Target, an aminotransferase (possibly one domain of it): MAELNGLPVESDVLLRLALTNYGHFTTMRVEDGRVRGLGLHLERLVRDCRAVFGAGLDTEAVRRYVRQAVAGESGPRIVRVTVLDPAVDLGRPAAADQPQVLVTVRPGAAVPQSPLRVKSVRHEREVPAVKHTGLFGALHARRACQLDGYDDALFVGADGRVSEGGTWNIGFIRRDGVVWPEAEALPGVTAALLRQREAGAGAPVTLDELPQMQAAFATNAAIGVRAVSHIDEVSLDTGHPLLARLREAYLAVPGERL

Starting binder, a 118-residue nanobody: QVQLVESGGGLVQAGGSLRLSCVVSGSISSTDLFGWYRQAPGKQRELVAAITGIGRTSYVDSVKGRFTISKDNAKKTVYLQMNSLKPEDTADYFCNLLRVGYRVEEVWGQGTQVTVSS

Backbone model:
């Protein structure tokens, strides 16, 4: 299912998207017309739309488009809202200031609960505060790690700080407390919801500190909280009690109505 | 560091007008993106108007034709002219700056209250 501004999407629009790939998005899990952190998702879409297109985004229109796209569906859905300008021109991207809203819907699948094995990769996302559609770097890093027997990549910036996965935020547990890495990274909605509900501290984290960590977890709207069993050769406790508490805290977040 | 200070809020009857001002302290860049957000009691904060460094404007549908965002670079001031005010326009109004380069910096004002009585 795909709709552009609430209407069936034309194939020539899809072709233009494939050729330029300039936009931003958010991914939401919709259950019974409700979304955990809906306000945070919408606020990020608005901020990113100003950053990417210099344009305002009407959040009531976005809510309406999502409600329409999931209408008549039963069970949980994964909804991606992508903001893009089909008229964007590679030669003059500054002229792209009329963004449109693409909504895509797929069935919510069971989230794998097996822990992630990740490999550290020297990489920084372009404009890391924006959830933009420029996913090549994240996907390329993930692919390289998977060919090397890992599940995903964990990014380390030029300053040596652990920052994020390509599509998820990372958190750590040290001395029975949650530590959120301070680095240039996407301000993820699920991470923000967890930080509102569980005590924790922000601090820079380097690879040399990983042996001091008891546990680690990945978080985003699609996976919730997923344990990390390994970062490179460092093993981490996937059974730490705070991991279960974080999952329960996330599930306890009330959904906001569309 | 850049700071934003809003003024011009107050009580107004439906159908009336108000002009909000946002004074910018510190340096302004031609790439700075300014916006006005509002937050009504019990509701989420929403963008109502935005203006780019070159003067391009955008508005949400609920205020199009009634609100006008503008800026005066010499005075380092961003304005929101609000006409034909309705009770549903009652909210705290916030000035917002996005400075976009390799990094995105965001600055908020403290807000100014607008109350529209019927």
């Amino acid at each position: 299912m795909a709709e552009l501004n609430g209407l069936p999407v034309e194939s020539d629009v899809l072709l233009r998207l494939a050729l330029t790939n300039y936009g931003h998005f958010t991914t939401m899990r919709v259950e019974d017309g409700r979304v955990r952190g809906l306000g945070l998702h919408l606020e990020r879409l608005v901020r990113d739309c100003r950053a990417v297109f210099g344009a305002g985004l009407d959040t009531e229109a976005v809510r309406r488009y999502v409600r329409q796209a999931v209408a008549g569906e039963s069970g949980p859905r994964i909804v991606r809202v992508t903001v893009l300008d089909p008229a964007v021109d590679l030669g003059r991207p500054a002229a792209a200031d009329q963004p449109q809203v693409l909504v895509t819907v797929r069935p919510g699948a069971a989230v794998p609960q097996s822990p992630l094995r990740v490999k550290s990769v020297r990489h920084e996302r372009e404009v890391p505060a924006v959830k933009h559609t420029g996913l090549f770097g994240a996907l390329h890093a993930r692919r390289a790690c998977q060919l090397d027997g890992y599940d995903d990549a964990l990014f380390v910036g030029a300053d040596g700080r652990v920052s994020e996965g390509g599509t998820w935020n990372i958190g750590f547990i040290r001395r029975d407390g949650v530590v959120w890495p301070e680095a240039e990274a996407l301000p993820g909605v699920t991470a923000a919801l967890l930080r509102q509900r569980e005590a924790g501290a922000g601090a820079p984290v380097t690879l040399d500190e990983l042996p001091q960590m008891q546990a680690a977890f990945a978080t985003n709207a699609a996976i919730g909280v997923r344990a990390v069993s390994h970062i490179d050769e460092v093993s981490l406790d996937t059974g730490h009690p705070l991991l279960a508490r974080l999952r329960e805290a996330y599930l306890a977040v009330p959904g906001e109505r569309l | 560091q850049v700071q934003l200070v809003e003024s011009g809020g107050g009580l107004v009857q439906a159908g009336g007008s108000l002009r909000l001002s946002c004074v910018v302290s510190g340096s302004i860049s031609s790439t700075d993106l300014f916006g006005w957000y509002r937050q009504a009691p019990g509701k989420q904060r929403e963008l109502v108007a935005a203006i780019t460094g070159i003067g391009r404007t955008s508005y949400v549908d609920s205020v199009k034709g009634r609100f006008t965002i503008s800026k005066d670079n010499a005075k380092k001031t961003v304005y929101l002219q609000m006409n034909s005010l309705k009770p549903e326009d009652t909210a705290d109004y916030f000035c917002n700056l996005l400075r976009v380069g390799y990094r995105v910096e965001e600055v908020w004002g403290q807000g100014t209250q607008v109350t529209v009585s019927s």

Residues are numbered sequentially along each chain, not by an antibody scheme. The site centred on a target helix bearing Val46, Arg47, Arg50 and Ala51, and on the following loop around Gly54 and Gly56, with Asp97 and Glu184 farther out. The starting nanobody met this surface with its three CDRs and part of its framework. Structures and outcomes were all computed, with each effect judged by comparing predicted complexes, and nothing was measured.

## Variant 1: A50P

The binder's Ala50, in CDR2, only grazed the target's Arg50. Variant A50P gave a gain in predicted affinity and became the best design so far. The new proline rested against the target's Gly56. Glycine leaves the backbone exposed, and a compact, rigid ring probably covered that surface better than a methyl group.

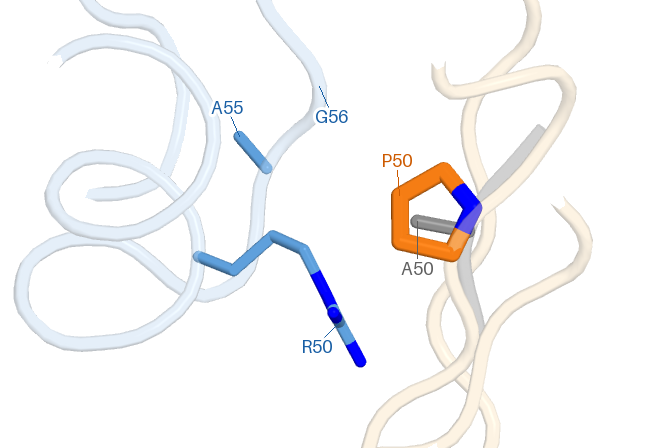
A50P beside the target's Arg50, Ala55 and Gly56, with the old side chain gray, the new one orange and target residues blue. Only one of the repeated predictions is pictured each time, with dashes for its possible hydrogen bonds; only those that persist from model to model count as bonds in the text.

## Variant 2: V100I

Next came V100I in CDR3, where the binder's valine lay against the target's Ala51. It hurt predicted binding and was dropped. Isoleucine kept the same contact. Elsewhere, the binder's Arg56 gained a hydrogen bond to the backbone of the target's Ala94, while the binder's Thr52 lost touch with the target's Gly54. The extra carbon may have nudged the nanobody without finding new surface to cover.

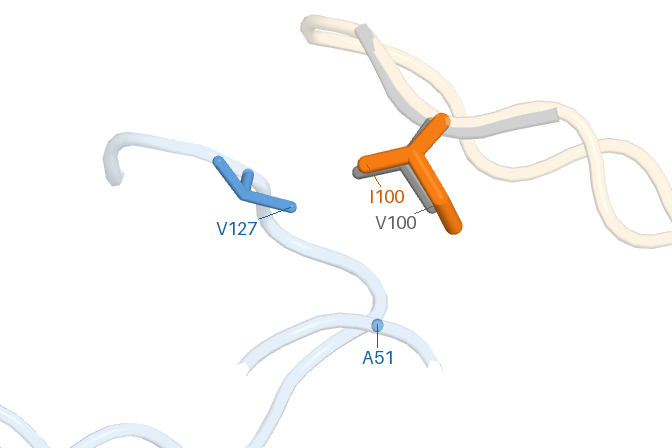
V100I with the target's Ala51 and Val127.

## Variant 3: T52L/N96E

The binder's Thr52 (CDR2) sat against the target's Gly54, and its Asn96 (CDR3) hydrogen-bonded to the target's Arg50. In predicted binding, T52L/N96E was far inferior to the best design so far and was discarded. No reliable pose emerged, so there were no new contacts to read. Both changes lengthened a side chain at the interface, but neither could be blamed individually.

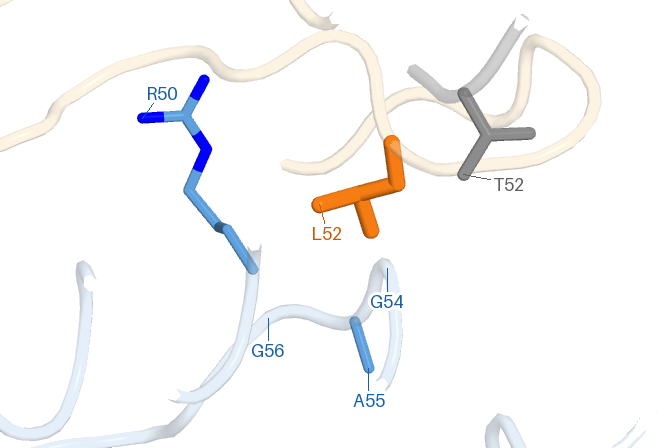
The T52L change with the target's Arg50, Gly54, Ala55 and Gly56.

## Variant 4: T52Y

This time the binder's Thr52, the neighbour of the target's Gly54, was changed alone. Variant T52Y brought a large loss in predicted affinity, and threonine stayed. Again the complex could not be modelled with confidence. A threonine lying close to target backbone may leave no room for an aromatic ring, which would also fit the result with leucine.

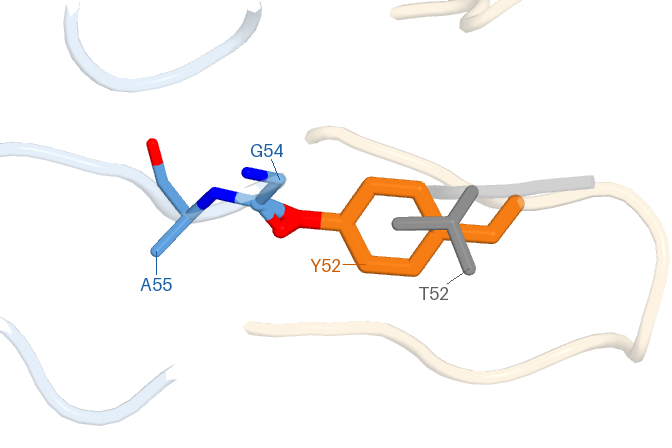
T52Y with the target's Gly54 and Ala55.

## Variant 5: R103N

The change here was R103N in CDR3, where the binder's arginine lay along the target's Glu184 and formed a salt bridge with it. It weakened predicted binding and was not kept. Asparagine touched the target's Pro128 and hydrogen-bonded to Glu184. That neutral bond was probably a poor trade for a charge pair, since it left the glutamate without a positive partner from the binder.

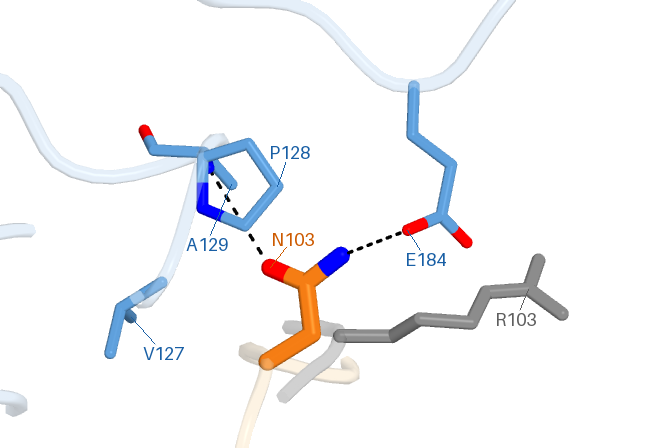
R103N with the target's Val127, Pro128, Ala129 and Glu184.

## Variant 6: Y102R

The binder's Tyr102, also in CDR3, made only glancing contact with the target's Val127 and Pro128. For binding the target, Y102R was predicted to be superior, and it joined A50P in the best design so far. Arginine touched the same residues just as lightly, so the contacts did not explain the gain. Added positive charge near the target's Glu184 was one possible cause.

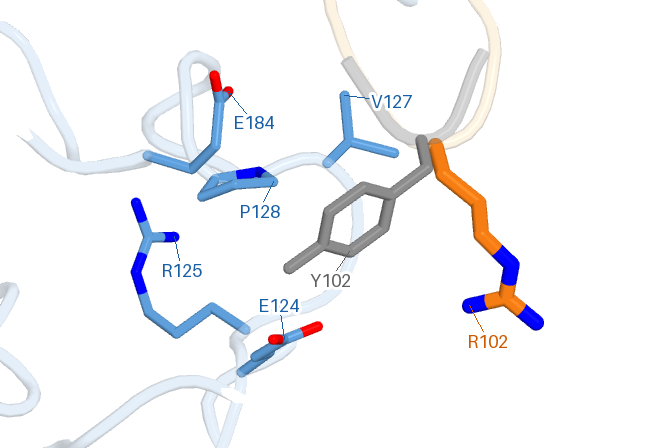
Y102R with the target's Glu124, Arg125, Val127, Pro128 and Glu184.

## Variant 7: F34Y/R56L

The binder's Phe34 (CDR1) brushed the target's Arg50, while its Arg56 (CDR2) lay against the target's Asp97 in a salt bridge. Variant F34Y/R56L showed a steep drop in predicted affinity and was set aside. It yielded no trustworthy pose. Leucine cannot pair with an aspartate, which made R56L a reasonable suspect, but this variant could not separate the two changes.

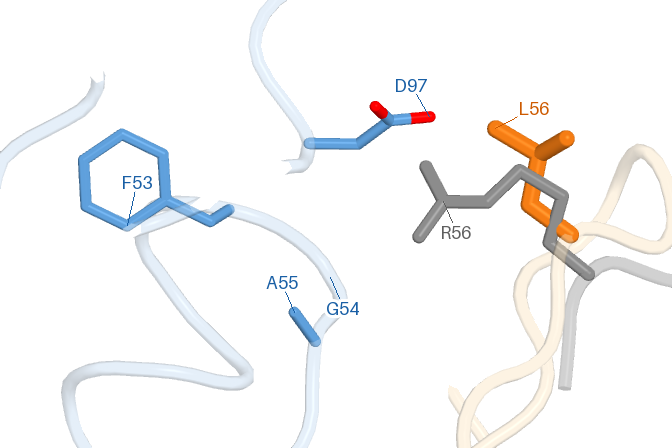
The R56L change with the target's Phe53, Gly54, Ala55 and Asp97.

## Variant 8: L33W

L33W altered a CDR1 residue of the binder whose backbone hydrogen-bonded to the target's Arg50. It badly hurt predicted binding, so leucine remained. Tryptophan pressed against the target's Arg50 and Gly54, but the backbone bond was gone. The bulky ring probably held the binder's main chain away from the arginine, at a cost the added contact did not repay.

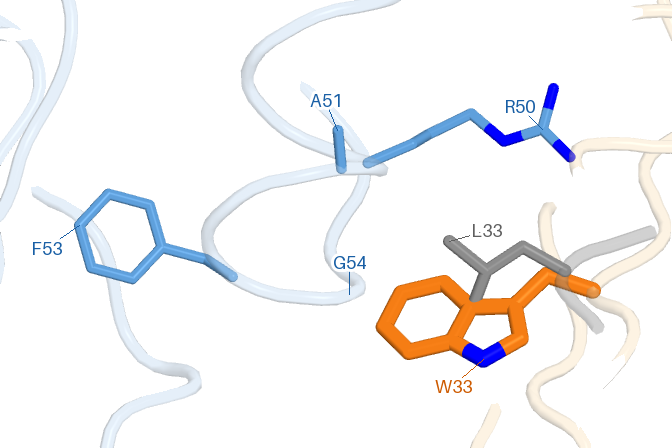
L33W with the target's Arg50, Ala51, Phe53 and Gly54.

## Variant 9: R56V

Here the binder's Arg56, the salt-bridge partner of the target's Asp97, was changed alone. R56V left the design far below the best so far in modelled binding and was dropped. The pose shifted: valine ended up against the target's Pro254 and Glu256, and the binder's Thr52 came away from the target's Gly54. This suggested that the charge pair helped hold CDR2 in position.

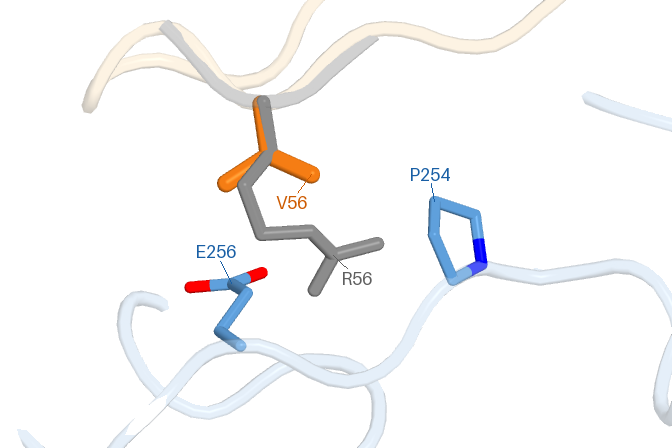
R56V with the target's Pro254 and Glu256, the old binder laid onto the new pose.

## Variant 10: R103N

The binder's Arg103, still paired with the target's Glu184, was changed again, now with Arg102 beside it. Variant R103N produced a gain in predicted affinity and was carried forward. Asparagine lay against the target's Pro128 and hydrogen-bonded to the backbone of Ala129. The binder's Arg102 took over the salt bridge to Glu184 and formed a backbone-to-backbone hydrogen bond with the target's Val127, although the binder's Leu98 lost a contact with the target's Ala51.

The same change had lowered predicted binding when position 102 was tyrosine. The likely difference was that a second arginine could now serve the glutamate, freeing position 103 to fit against the target loop.

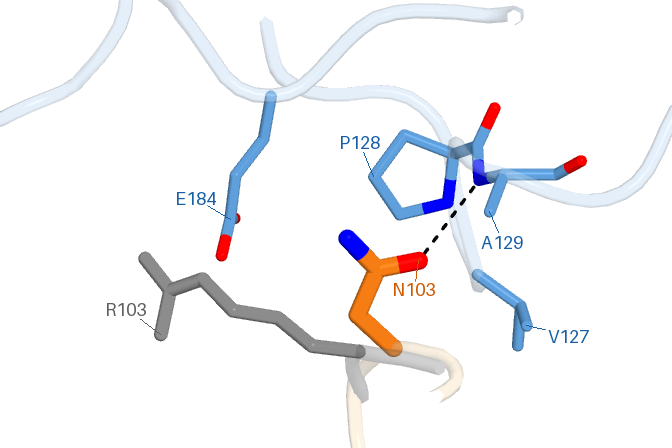
R103N with the target's Val127, Pro128, Ala129 and Glu184.

## Variant 11: L33S/S58N

L33S/S58N combined changes in CDR1 and CDR2. The binder's Leu33 bonded to the target's Arg50 through its backbone, and its Ser58, initially hydrogen-bonded to the backbone of the target's Gly56, by now hardly reached it. The pair helped predicted binding, and both changes were kept.

Ser33 retained the backbone bond and added a side-chain hydrogen bond to the same arginine. Asn58 leaned on the target's Ala55 and hydrogen-bonded to the backbone of Gly56, and the binder's Leu98 regained the target's Ala51. Both new side chains offered plausible polar gains, but the credit could not be divided.

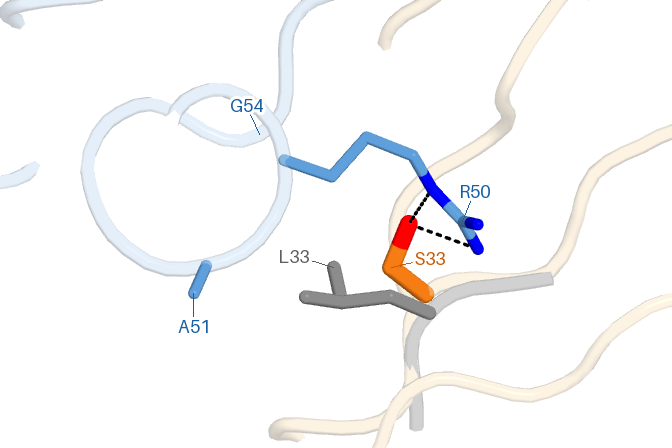
The L33S change with the target's Arg50, Ala51 and Gly54.

## Variant 12: R56V

In this background the binder's Arg56 hydrogen-bonded to the backbone of the target's Ala94, as well as lying against Asp97 in a salt bridge. In terms of predicted binding, R56V made the nanobody far inferior, and arginine stayed. Valine found no consistent contact with the target. It presumably lacked both the reach and the charge for this spot, and the gains elsewhere did not compensate.

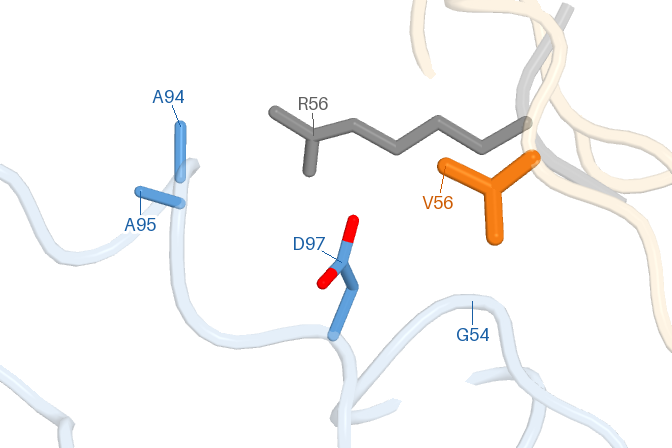
R56V with the target's Gly54, Ala94, Ala95 and Asp97.

## Variant 13: N58I

The binder's Asn58 touched the target's Ala55 and hydrogen-bonded to the backbone of Gly56. Variant N58I caused a large loss of predicted affinity and was rejected. Isoleucine still touched Ala55 but could not make the hydrogen bond. Covering exposed backbone with a branched hydrocarbon probably left a polar group there unsatisfied.

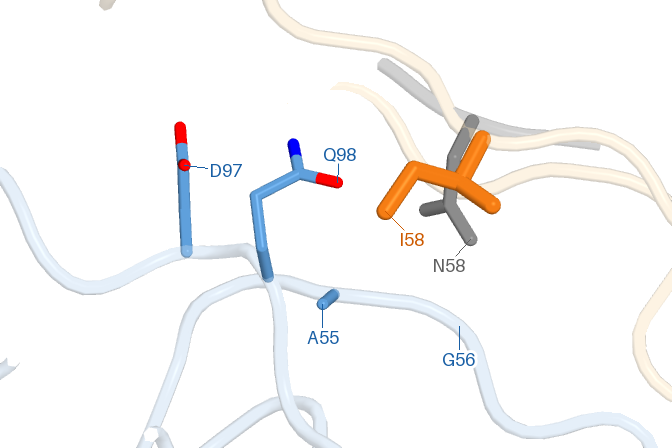
N58I with the target's Ala55, Gly56, Asp97 and Gln98.

## Variant 14: S33A

S33A removed the hydroxyl from a binder residue that held the target's Arg50 by both side chain and backbone. It sharply weakened predicted binding, and serine was retained. Alanine kept only the backbone bond, and the binder's Asn58 lost its bond to the target's Gly56. Small size alone was therefore not enough. The hydroxyl seemed to matter directly, and perhaps also by steadying the neighbouring CDR2.

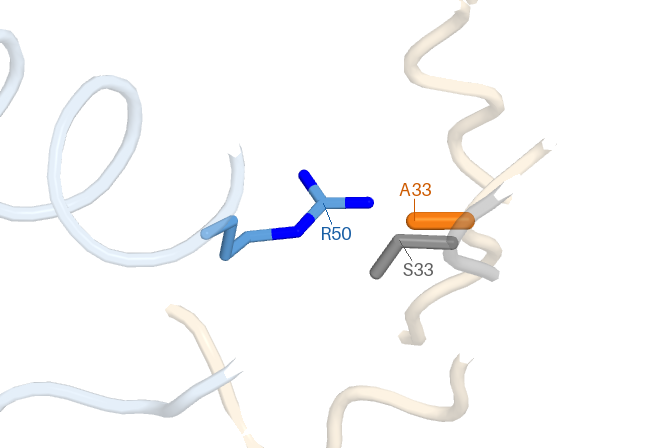
S33A with the target's Arg50.

## Variant 15: P50E

The binder's Pro50 by now nestled against the target's Arg50, Ala55 and Gly56. P50E was predicted to bind less well than the best design so far and was not kept. Glutamate lay against the target's Arg50 and formed a salt bridge with it, but gave up Ala55 and Gly56.

The binder's Asn58 gained a hydrogen bond to the backbone of the target's Gly54. However, the binder's Ser33 lost its backbone bond to the target's Arg50, and the binder's Gln44 lost its hydrogen bonds to the target's Gly39 backbone and Glu43. The new charge pair apparently disturbed more than it added.

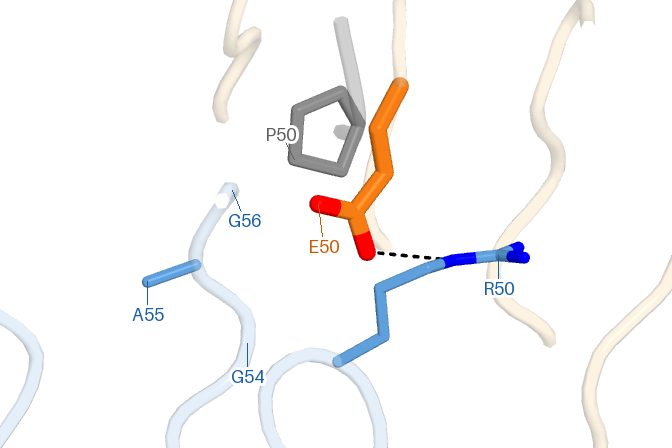
P50E with the target's Arg50, Gly54, Ala55 and Gly56.

## The resulting design

The overall best was variant 11, carrying L33S/A50P/S58N/Y102R/R103N. Its interface was modelled with confidence, and its predicted binding was far better than that of the starting nanobody.

Final sequence: QVQLVESGGGLVQAGGSLRLSCVVSGSISSTDSFGWYRQAPGKQRELVAPITGIGRTNYVDSVKGRFTISKDNAKKTVYLQMNSLKPEDTADYFCNLLRVGRNVEEVWGQGTQVTVSS

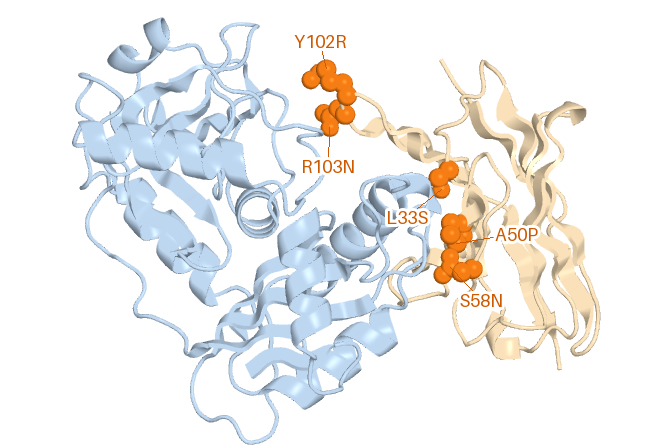
The whole final complex, with the target pale blue, the binder pale orange and the side chains that differ from the start as orange spheres.

## What this target wants

The predictions favored surrounding the target's Arg50 with neutral hydrogen-bonding partners, supplied by the binder's Ser33, Tyr37 and Asn96. Position 33 did best with a small side chain bearing a hydroxyl. The binder's Leu47, Leu98 and Val100 gave hydrophobic cover along the same helix, though Tyr37, Leu47 and Leu98 were never varied.

Against the target loop from Gly54 to Gly56, the predictions favored compact binder residues: proline at 50, threonine at 52 and a polar asparagine at 58. At the edges they favored arginines, the binder's Arg56 for the target's Asp97 and Arg102 for Glu184. Asparagine at binder position 103 was preferred only once Arg102 was present.

They disfavored aromatic bulk at binder positions 33 and 52, isoleucine at 100, glutamate at 50, and hydrophobic replacements for the polar side chains at 33, 56 and 58. A new contact or salt bridge was not enough to improve predicted binding when it displaced hydrogen bonds around the target's Arg50.